Client: The target is nucleoside diphosphate kinase, with this sequence: MTIQYTFSMIKPDVIKRNKIGQVNTYLENAGLKIVAQKMKFLTKYEAECFYDEHRARSFFNSLVEYITSGAVVLQVLKGEDAITLNRTIMGATNPAEAKEGTIRKDLGESIEANSIHGSDSENSAKREIKFFFSKSEIIE

The starting binder is this nanobody: QLQLVESGGGLVQAGGSMRLSCAASGTIANYAMGWHRQAPGKQRELVAKIVRKYIIQDDSVKGRFTISRDNTKNTVYLQMNSLKVEDTAVYYCAAGRIKLGERPYWGQGTQVTVSS

Predicted structure:
């Protein structure tokens, strides 16, 4: 019942396969509204800063390499319970474990090439949105 | 105008189970259907919601409560297991169009009282 904003990033594997529209259809069909959107190549620095909380993890370098391997679509989503709803629509991180009807089950290729990133909390949503978007870029 | 009527509430001992039902006056297929609760002196809070095939539920009830629906009967259920005194509240059924910007429809509520 709480209107929230959350961050969403469509990953290079989706864009290479021309599937941006399919991903966004899942989101919009569930009632999430896209209120900011831009496509870009992330620099290595941007990717490292974005994923800084994972810097000590063994997968950090491969994650940065993957997310910089092609263009991404950065977006802000608005909706009731948007953070939890978005992550439910996305499915489990490992596509092999994702539930039927989720983005990752249908489009995910691997744990790294799993189609989409979404914020996991209100705090991370705030930080991730501010990282890539100014207030003037978000349609309220 | 969609009308919602809750039933199935009452008194239950801690550790017990109870099933709430919410009958809708019309088709619910395009609605996000949910259960909220309001304990005395507290604000109304989401318990569980179904949006299309996606289920969202509060962490305090995960593993204990299960929301489901039967679109052919226009009915939504909340199966509540392992009830705790903290679950005592008025439980409300809610229906909101999946598109943003619409005020949800609410039922009148049904009391659930969990005694120790």
């Amino acid at each position: 019942m709480t209107i929230q904003y959350t961050f969403s990033m469509i990953k290079p594997d989706v864009i290479k396969r021309n599937k941006i529209g399919q991903v966004n259809t899942y989101l919009e069909n569930a009632g999430l509204k896209i209120v900011a959107q831009k496509m870009k190549f992330l620099t290595k620095y941007e990717a490292e800063c974005f994923y800084d909380e994972h810097r000590a993890r063994s997968f950090f370098n491969s994650l940065v390499e993957y997310i910089t391997s092609g263009a991404v679509v950065l977006q802000v989503l608005k909706g009731e319970d948007a953070i939890t709803l978005n992550r439910t629509i996305m499915g489990a991180t490992n596509p092999a474990e994702a539930k039927e009807g989720t983005i990752r089950k249908d489009l995910g290729e691997s744990i790294e090439a799993n189609s989409i990133h979404g914020s996991d909390s209100e705090n991370s949503a705030k930080r991730e949105i501010k990282f890539f978007f100014s207030k003037s870029e978000i349609i309220e | 105008q969609l009308q919602l009527v809750e039933s199935g509430g009452g008194l239950v001992q801690a550790g017990g189970s109870m099933r709430l039902s919410c009958a809708a006056s019309g088709t619910i297929a395009n609605y996000a259907m949910g259960w909220h609760r309001q304990a005395p002196g507290k604000q109304r809070e989401l318990v569980a919601k179904i949006v299309r095939k996606y289920i969202i539920q509060d962490d305090s009830v995960k593993g204990r409560f299960t929301i489901s629906r039967d679109n052919t009967k226009n009915t939504v259920y909340l199966q509540m297991n392992s009830l705790k005194v903290e679950d005592t509240a008025v439980y409300y059924c809610a229906a909101g169009r999946i598109k943003l910007g619409e005020r949800p429809y609410w039922g009148q509520g049904t009391q659930v009282t969990v005694s120790s």

How does it sit on the target?

Consultant: All structures and binding outcomes here come from computation, and none is measured. Numbering runs sequentially along each chain, without an antibody scheme.

CDR2 makes most of the contacts. Binder K49 forms salt bridges with target E80 and D81. Binder V51, Y54 and I56 cover a largely nonpolar helical patch of target A30, T84, L85, T88 and I89. Binder R52 hydrogen-bonds to the backbone of target N29, and Y54 to that of target G101, where binder K53 also rests. From CDR3, I98 touches target A30.

Client: What happens with V51→K in CDR2 and L100→F in CDR3?

Consultant: Predicted binding is far weaker. V51 lies against target A30 and L85, L100 has no lasting contact, and the variant cannot be placed reliably. Burying a lysine charge in that nonpolar patch is a plausible cause, but this step doesn't separate the edits.

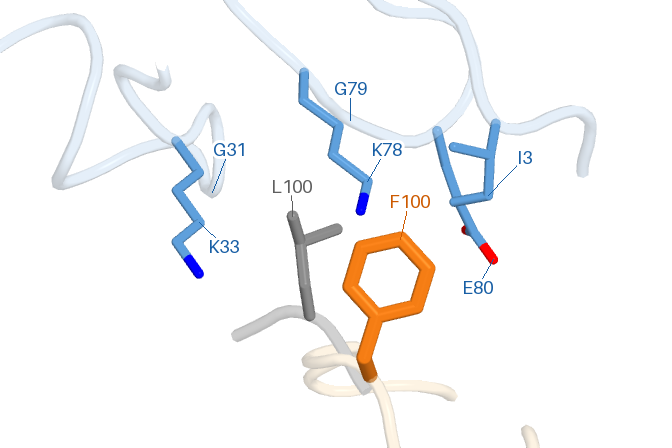
L100→F laid onto the earlier design's pose, with the old side chain gray, the new one orange, and target residues including K33, K78 and G79 blue. The close-ups each come from a single predicted structure, whose polar contacts are dashed; the discussion ignores those that don't recur across predictions.

Client: And I56→V, in CDR2?

Consultant: Predicted affinity is much lower. Isoleucine rests on target T84 and L85, whereas valine yields no dependable pose. Valine is only one carbon smaller, which suggests that this position needs the reach to meet the helix.

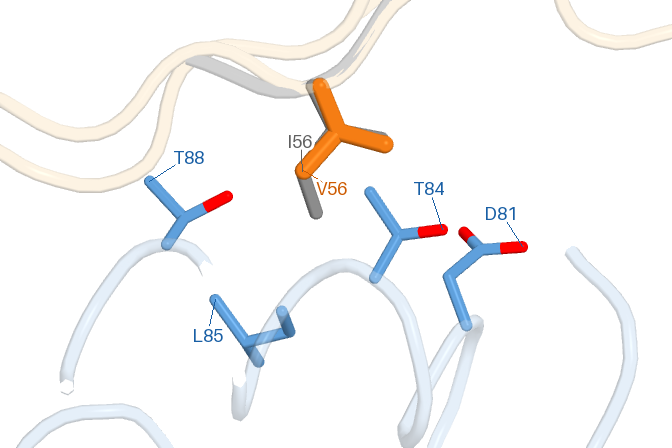
I56→V laid onto the earlier pose, with target D81, T84, L85 and T88.

Client: What about G96→R, in CDR3?

Consultant: The predicted effect is positive, and this becomes the current lead. Glycine has no steady partner, while arginine lies against target M1 and E80 and forms a salt bridge with E80. A long, positive side chain probably suits this acidic spot.

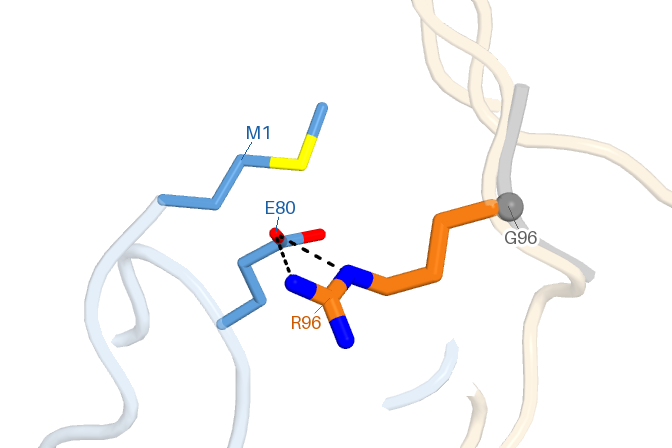
G96→R with target M1 and E80.

Client: How does R96→Y compare with that?

Consultant: Predicted binding is much weaker. The arginine's contacts with target M1 and E80 give way to an uncertain pose. Tyrosine can donate a hydrogen bond, but has no positive charge to pair with E80.

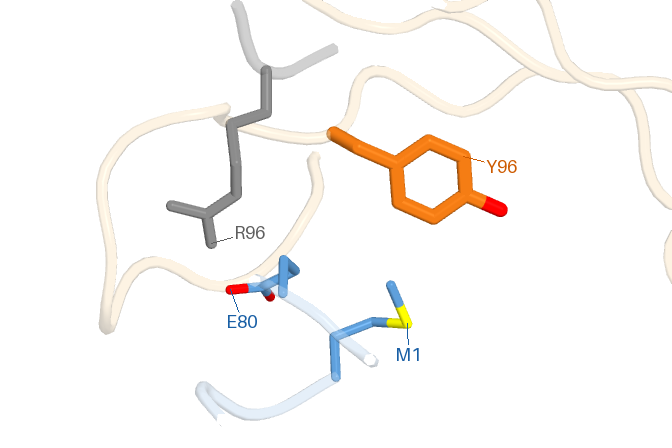
R96→Y with target M1 and E80.

Client: And R96→W?

Consultant: Predicted affinity is far lower, so R96 stays. Tryptophan cannot replace the salt bridge to target E80, and no convincing pose emerges. Size alone seems insufficient, and a rigid ring may fit poorly where arginine can bend.

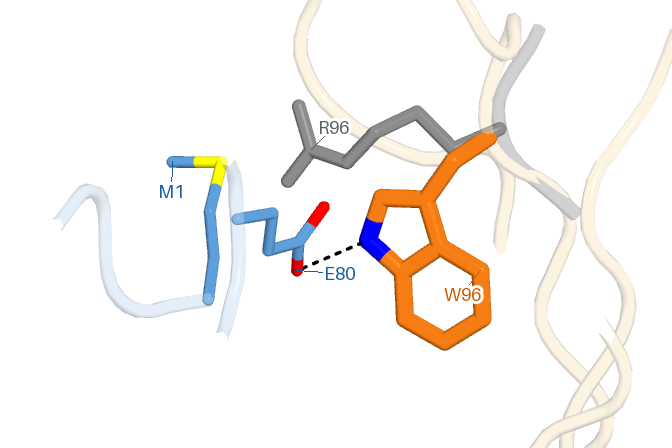
R96→W with target M1 and E80.

Client: What does I98→L do in CDR3?

Consultant: Predicted binding is about the same, and the current lead keeps I98. Isoleucine sits on target A30, while leucine only grazes N29, A30 and G31. The position appears to tolerate either shape.

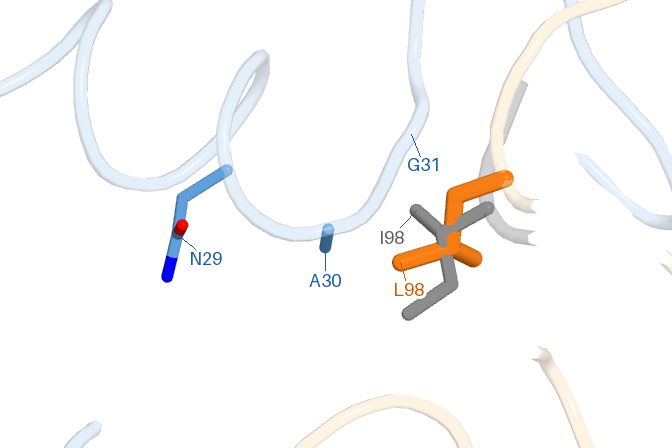
I98→L with target N29, A30 and G31.

Client: What about R52→L with K53→Q, both in CDR2?

Consultant: Predicted affinity is higher, and both edits join the current lead. Position 52 trades a hydrogen bond to the backbone of target N29 for packing against N29 and A30. K53 only brushes target E100 and G101, and Q53 likewise brushes G101. Leucine may suit the small nonpolar A30, though neither edit can take the credit alone.

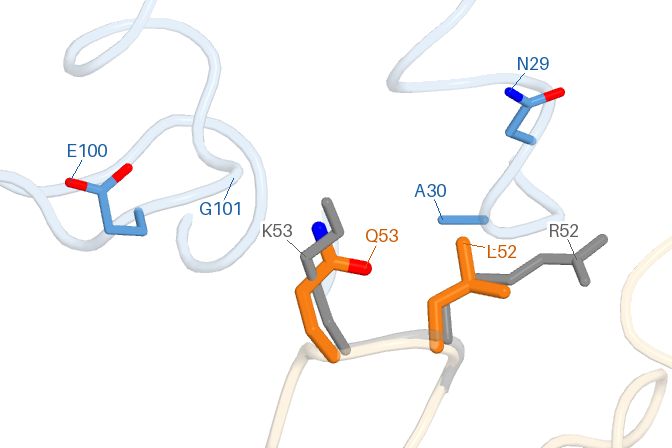
R52→L and K53→Q with target N29, A30, E100 and G101.

Client: How does I56→N fare?

Consultant: The predicted effect is strongly negative. Isoleucine covers target T84 and L85, but with asparagine the binder has no reliable placement. Asparagine is similar in size but polar, so nonpolar character probably matters beside L85.

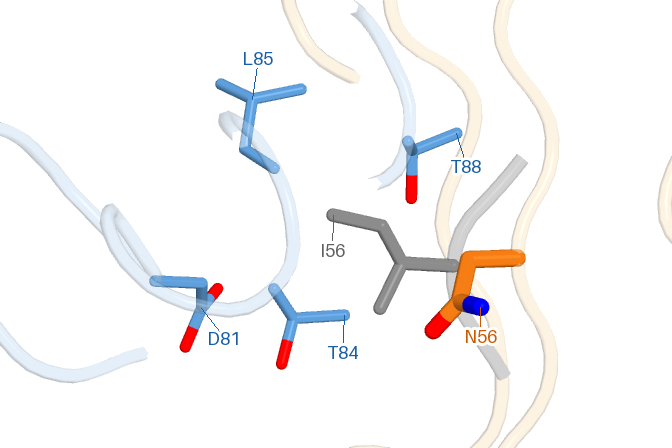
I56→N laid onto the earlier pose, with target D81, T84, L85 and T88.

Client: And A94→I together with R96→S, in CDR3?

Consultant: Predicted binding is weaker. Unlike alanine, I94 reaches target M1, and binder V51 picks up contact with target L85. However, S96 only skims M1 and E80, without the salt bridge. Losing that charge pair likely outweighs the added packing, although the edits come together.

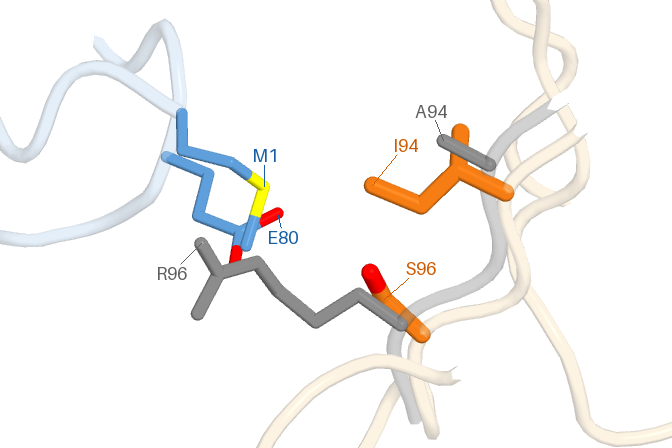
A94→I and R96→S with target M1 and E80.

Client: What comes of K49→Y with V51→W, in CDR2?

Consultant: Predicted affinity is far lower. In the current lead, K49 pairs with target E80 and D81, and V51 touches target A30. The variant has no trustworthy pose. Lost charge, crowding by the rings, or both could be responsible.

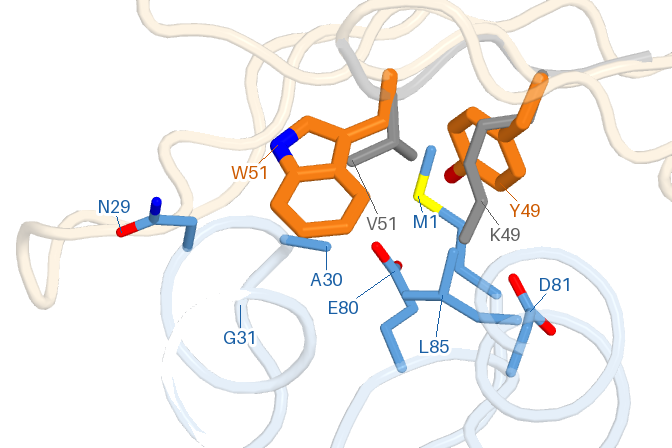
K49→Y and V51→W laid onto the earlier pose, with target residues including A30, E80, D81 and L85.

Client: And K49→S by itself?

Consultant: Predicted binding is much weaker. Lysine bridges to both target E80 and D81, while the short, neutral serine holds no steady contact. This step isolates position 49 and suggests that it needs a positive charge with enough reach.

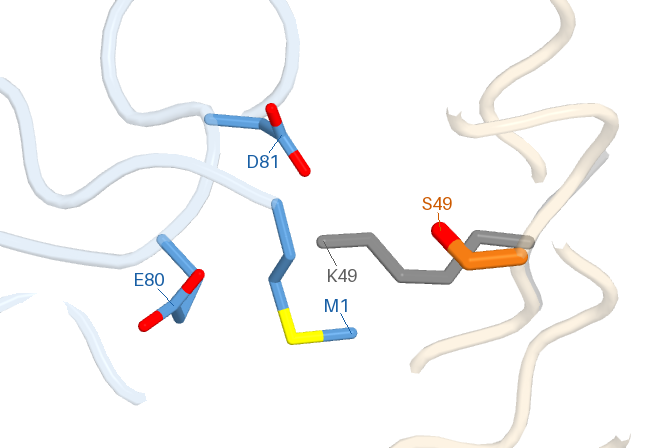
K49→S with target M1, E80 and D81.

Client: What does R96→Y do now that L52 and Q53 are present?

Consultant: The predicted effect is again strongly negative. Arginine's salt bridge to target E80 is gone and the pose is uncertain. The CDR2 edits apparently do not make a ring acceptable here.

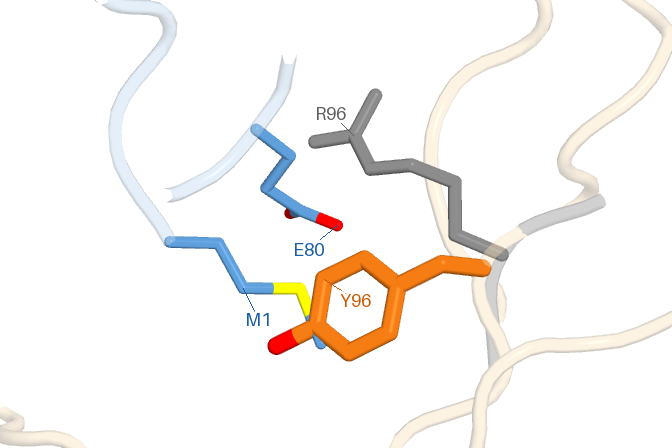
R96→Y laid onto the earlier pose, with target M1 and E80.

Client: How about I56→L?

Consultant: Predicted affinity is essentially unchanged, so I56 stays. Leucine keeps target T84 and L85 and adds T88. Binder V51 also gains target L85, and Q53 hydrogen-bonds to the backbone of target G101. The contacts don't explain why these additions bring no benefit. Taken with valine and asparagine, this points to a need for a nonpolar side chain larger than valine.

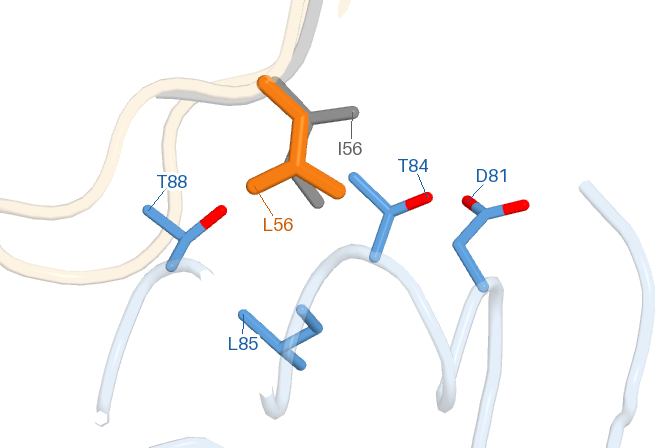
I56→L with target D81, T84, L85 and T88.

Client: What about L52→S with Q53→K?

Consultant: Predicted binding is far weaker. Serine scarcely reaches target N29 and A30, where leucine sits snugly. K53 lies closer against target G101 than glutamine does, and binder V51 and L100 gain target L85 and G79, respectively. Lost leucine packing is a likely cause, but the lysine may contribute.

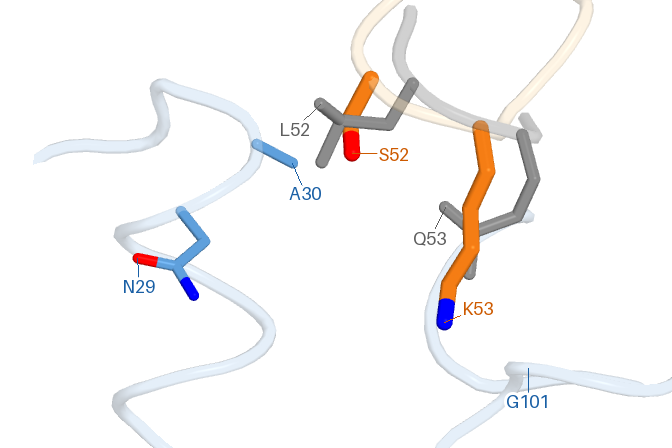
L52→S and Q53→K with target N29, A30 and G101.

Client: And Y54→L in CDR2 with K99→L in CDR3?

Consultant: Predicted affinity is much lower. Y54 spans target A30, T88 and I89 and hydrogen-bonds to the backbone of target G101. K99 touches and hydrogen-bonds to target N29. Leucine side chains can make neither bond, and the variant lacks a credible pose. Either edit could account for that.

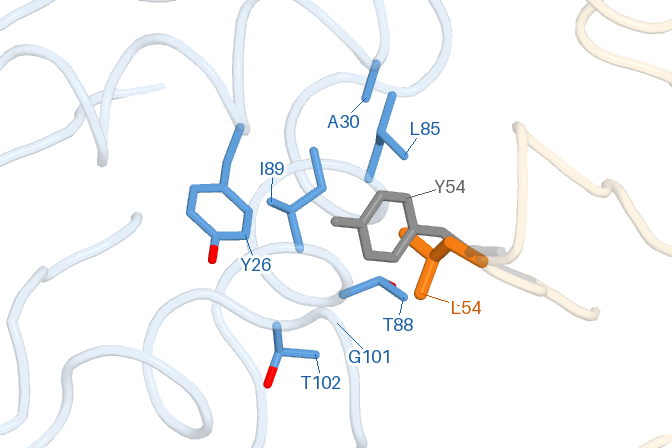
Y54→L laid onto the earlier pose, with target residues including A30, T88, I89 and G101.

Client: What does G101→F do, in the binder's own CDR3?

Consultant: Predicted binding is stronger, and the edit enters the current lead. Glycine has no stable contact, whereas phenylalanine lies against target K33, K78 and G79. Lysines have long nonpolar stems and glycine leaves its backbone exposed, which plausibly gives the ring a surface to rest on. Binder Q53 also gains a hydrogen bond to the backbone of target G101.

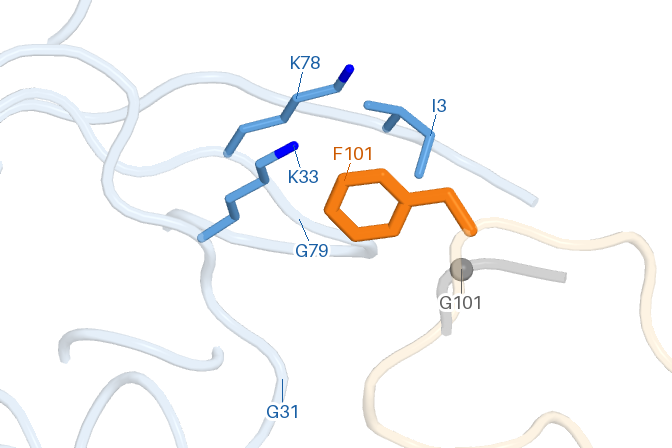
Binder G101→F with target I3, G31, K33, K78 and G79.

Client: And K99→G?

Consultant: The predicted effect is negative, so K99 stays. Lysine leans on target N29, while glycine only grazes target G31. The cost may come from lost packing or a more flexible loop.

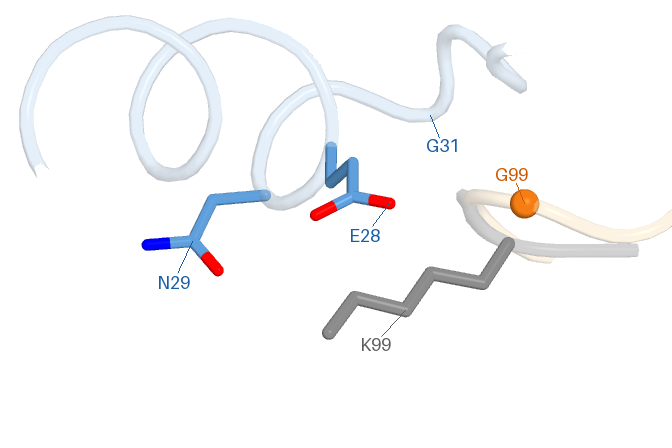
K99→G with target E28, N29 and G31.

Client: Which design ranks highest overall?

Consultant: The one carrying R52→L, K53→Q, G96→R and G101→F. Its predicted binding is far stronger than the starting design's, and its interface is modelled with confidence. Its sequence is: QLQLVESGGGLVQAGGSMRLSCAASGTIANYAMGWHRQAPGKQRELVAKIVLQYIIQDDSVKGRFTISRDNTKNTVYLQMNSLKVEDTAVYYCAARRIKLFERPYWGQGTQVTVSS

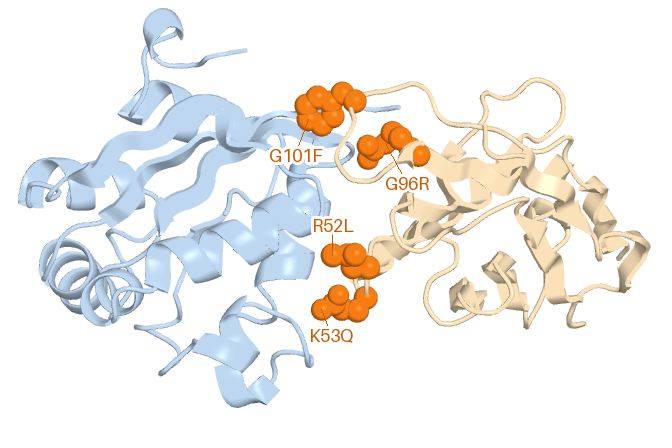
The whole final complex, with the target pale blue, the binder pale orange, and side chains that differ from the start as orange spheres.

Client: So what does this target want from a binder?

Consultant: The predictions favor long, positive side chains facing the acidic pair: binder K49 for target E80 and D81, and binder R96 for E80. Over the helical patch, they favor isoleucine or leucine at binder position 56, alongside V51, L52 and Y54, though the evidence for those three comes from paired edits. In CDR3, they favor phenylalanine at 101 against target K33, K78 and G79, and lysine over glycine at 99 beside target N29. Position 98 accepts isoleucine or leucine.

They argue against removing the charge at binder position 49 or 96, aromatic rings at 96, and a smaller or polar residue at 56. Less certainly, they also disfavor charge or bulk at 51, serine at 52 and leucine at 54.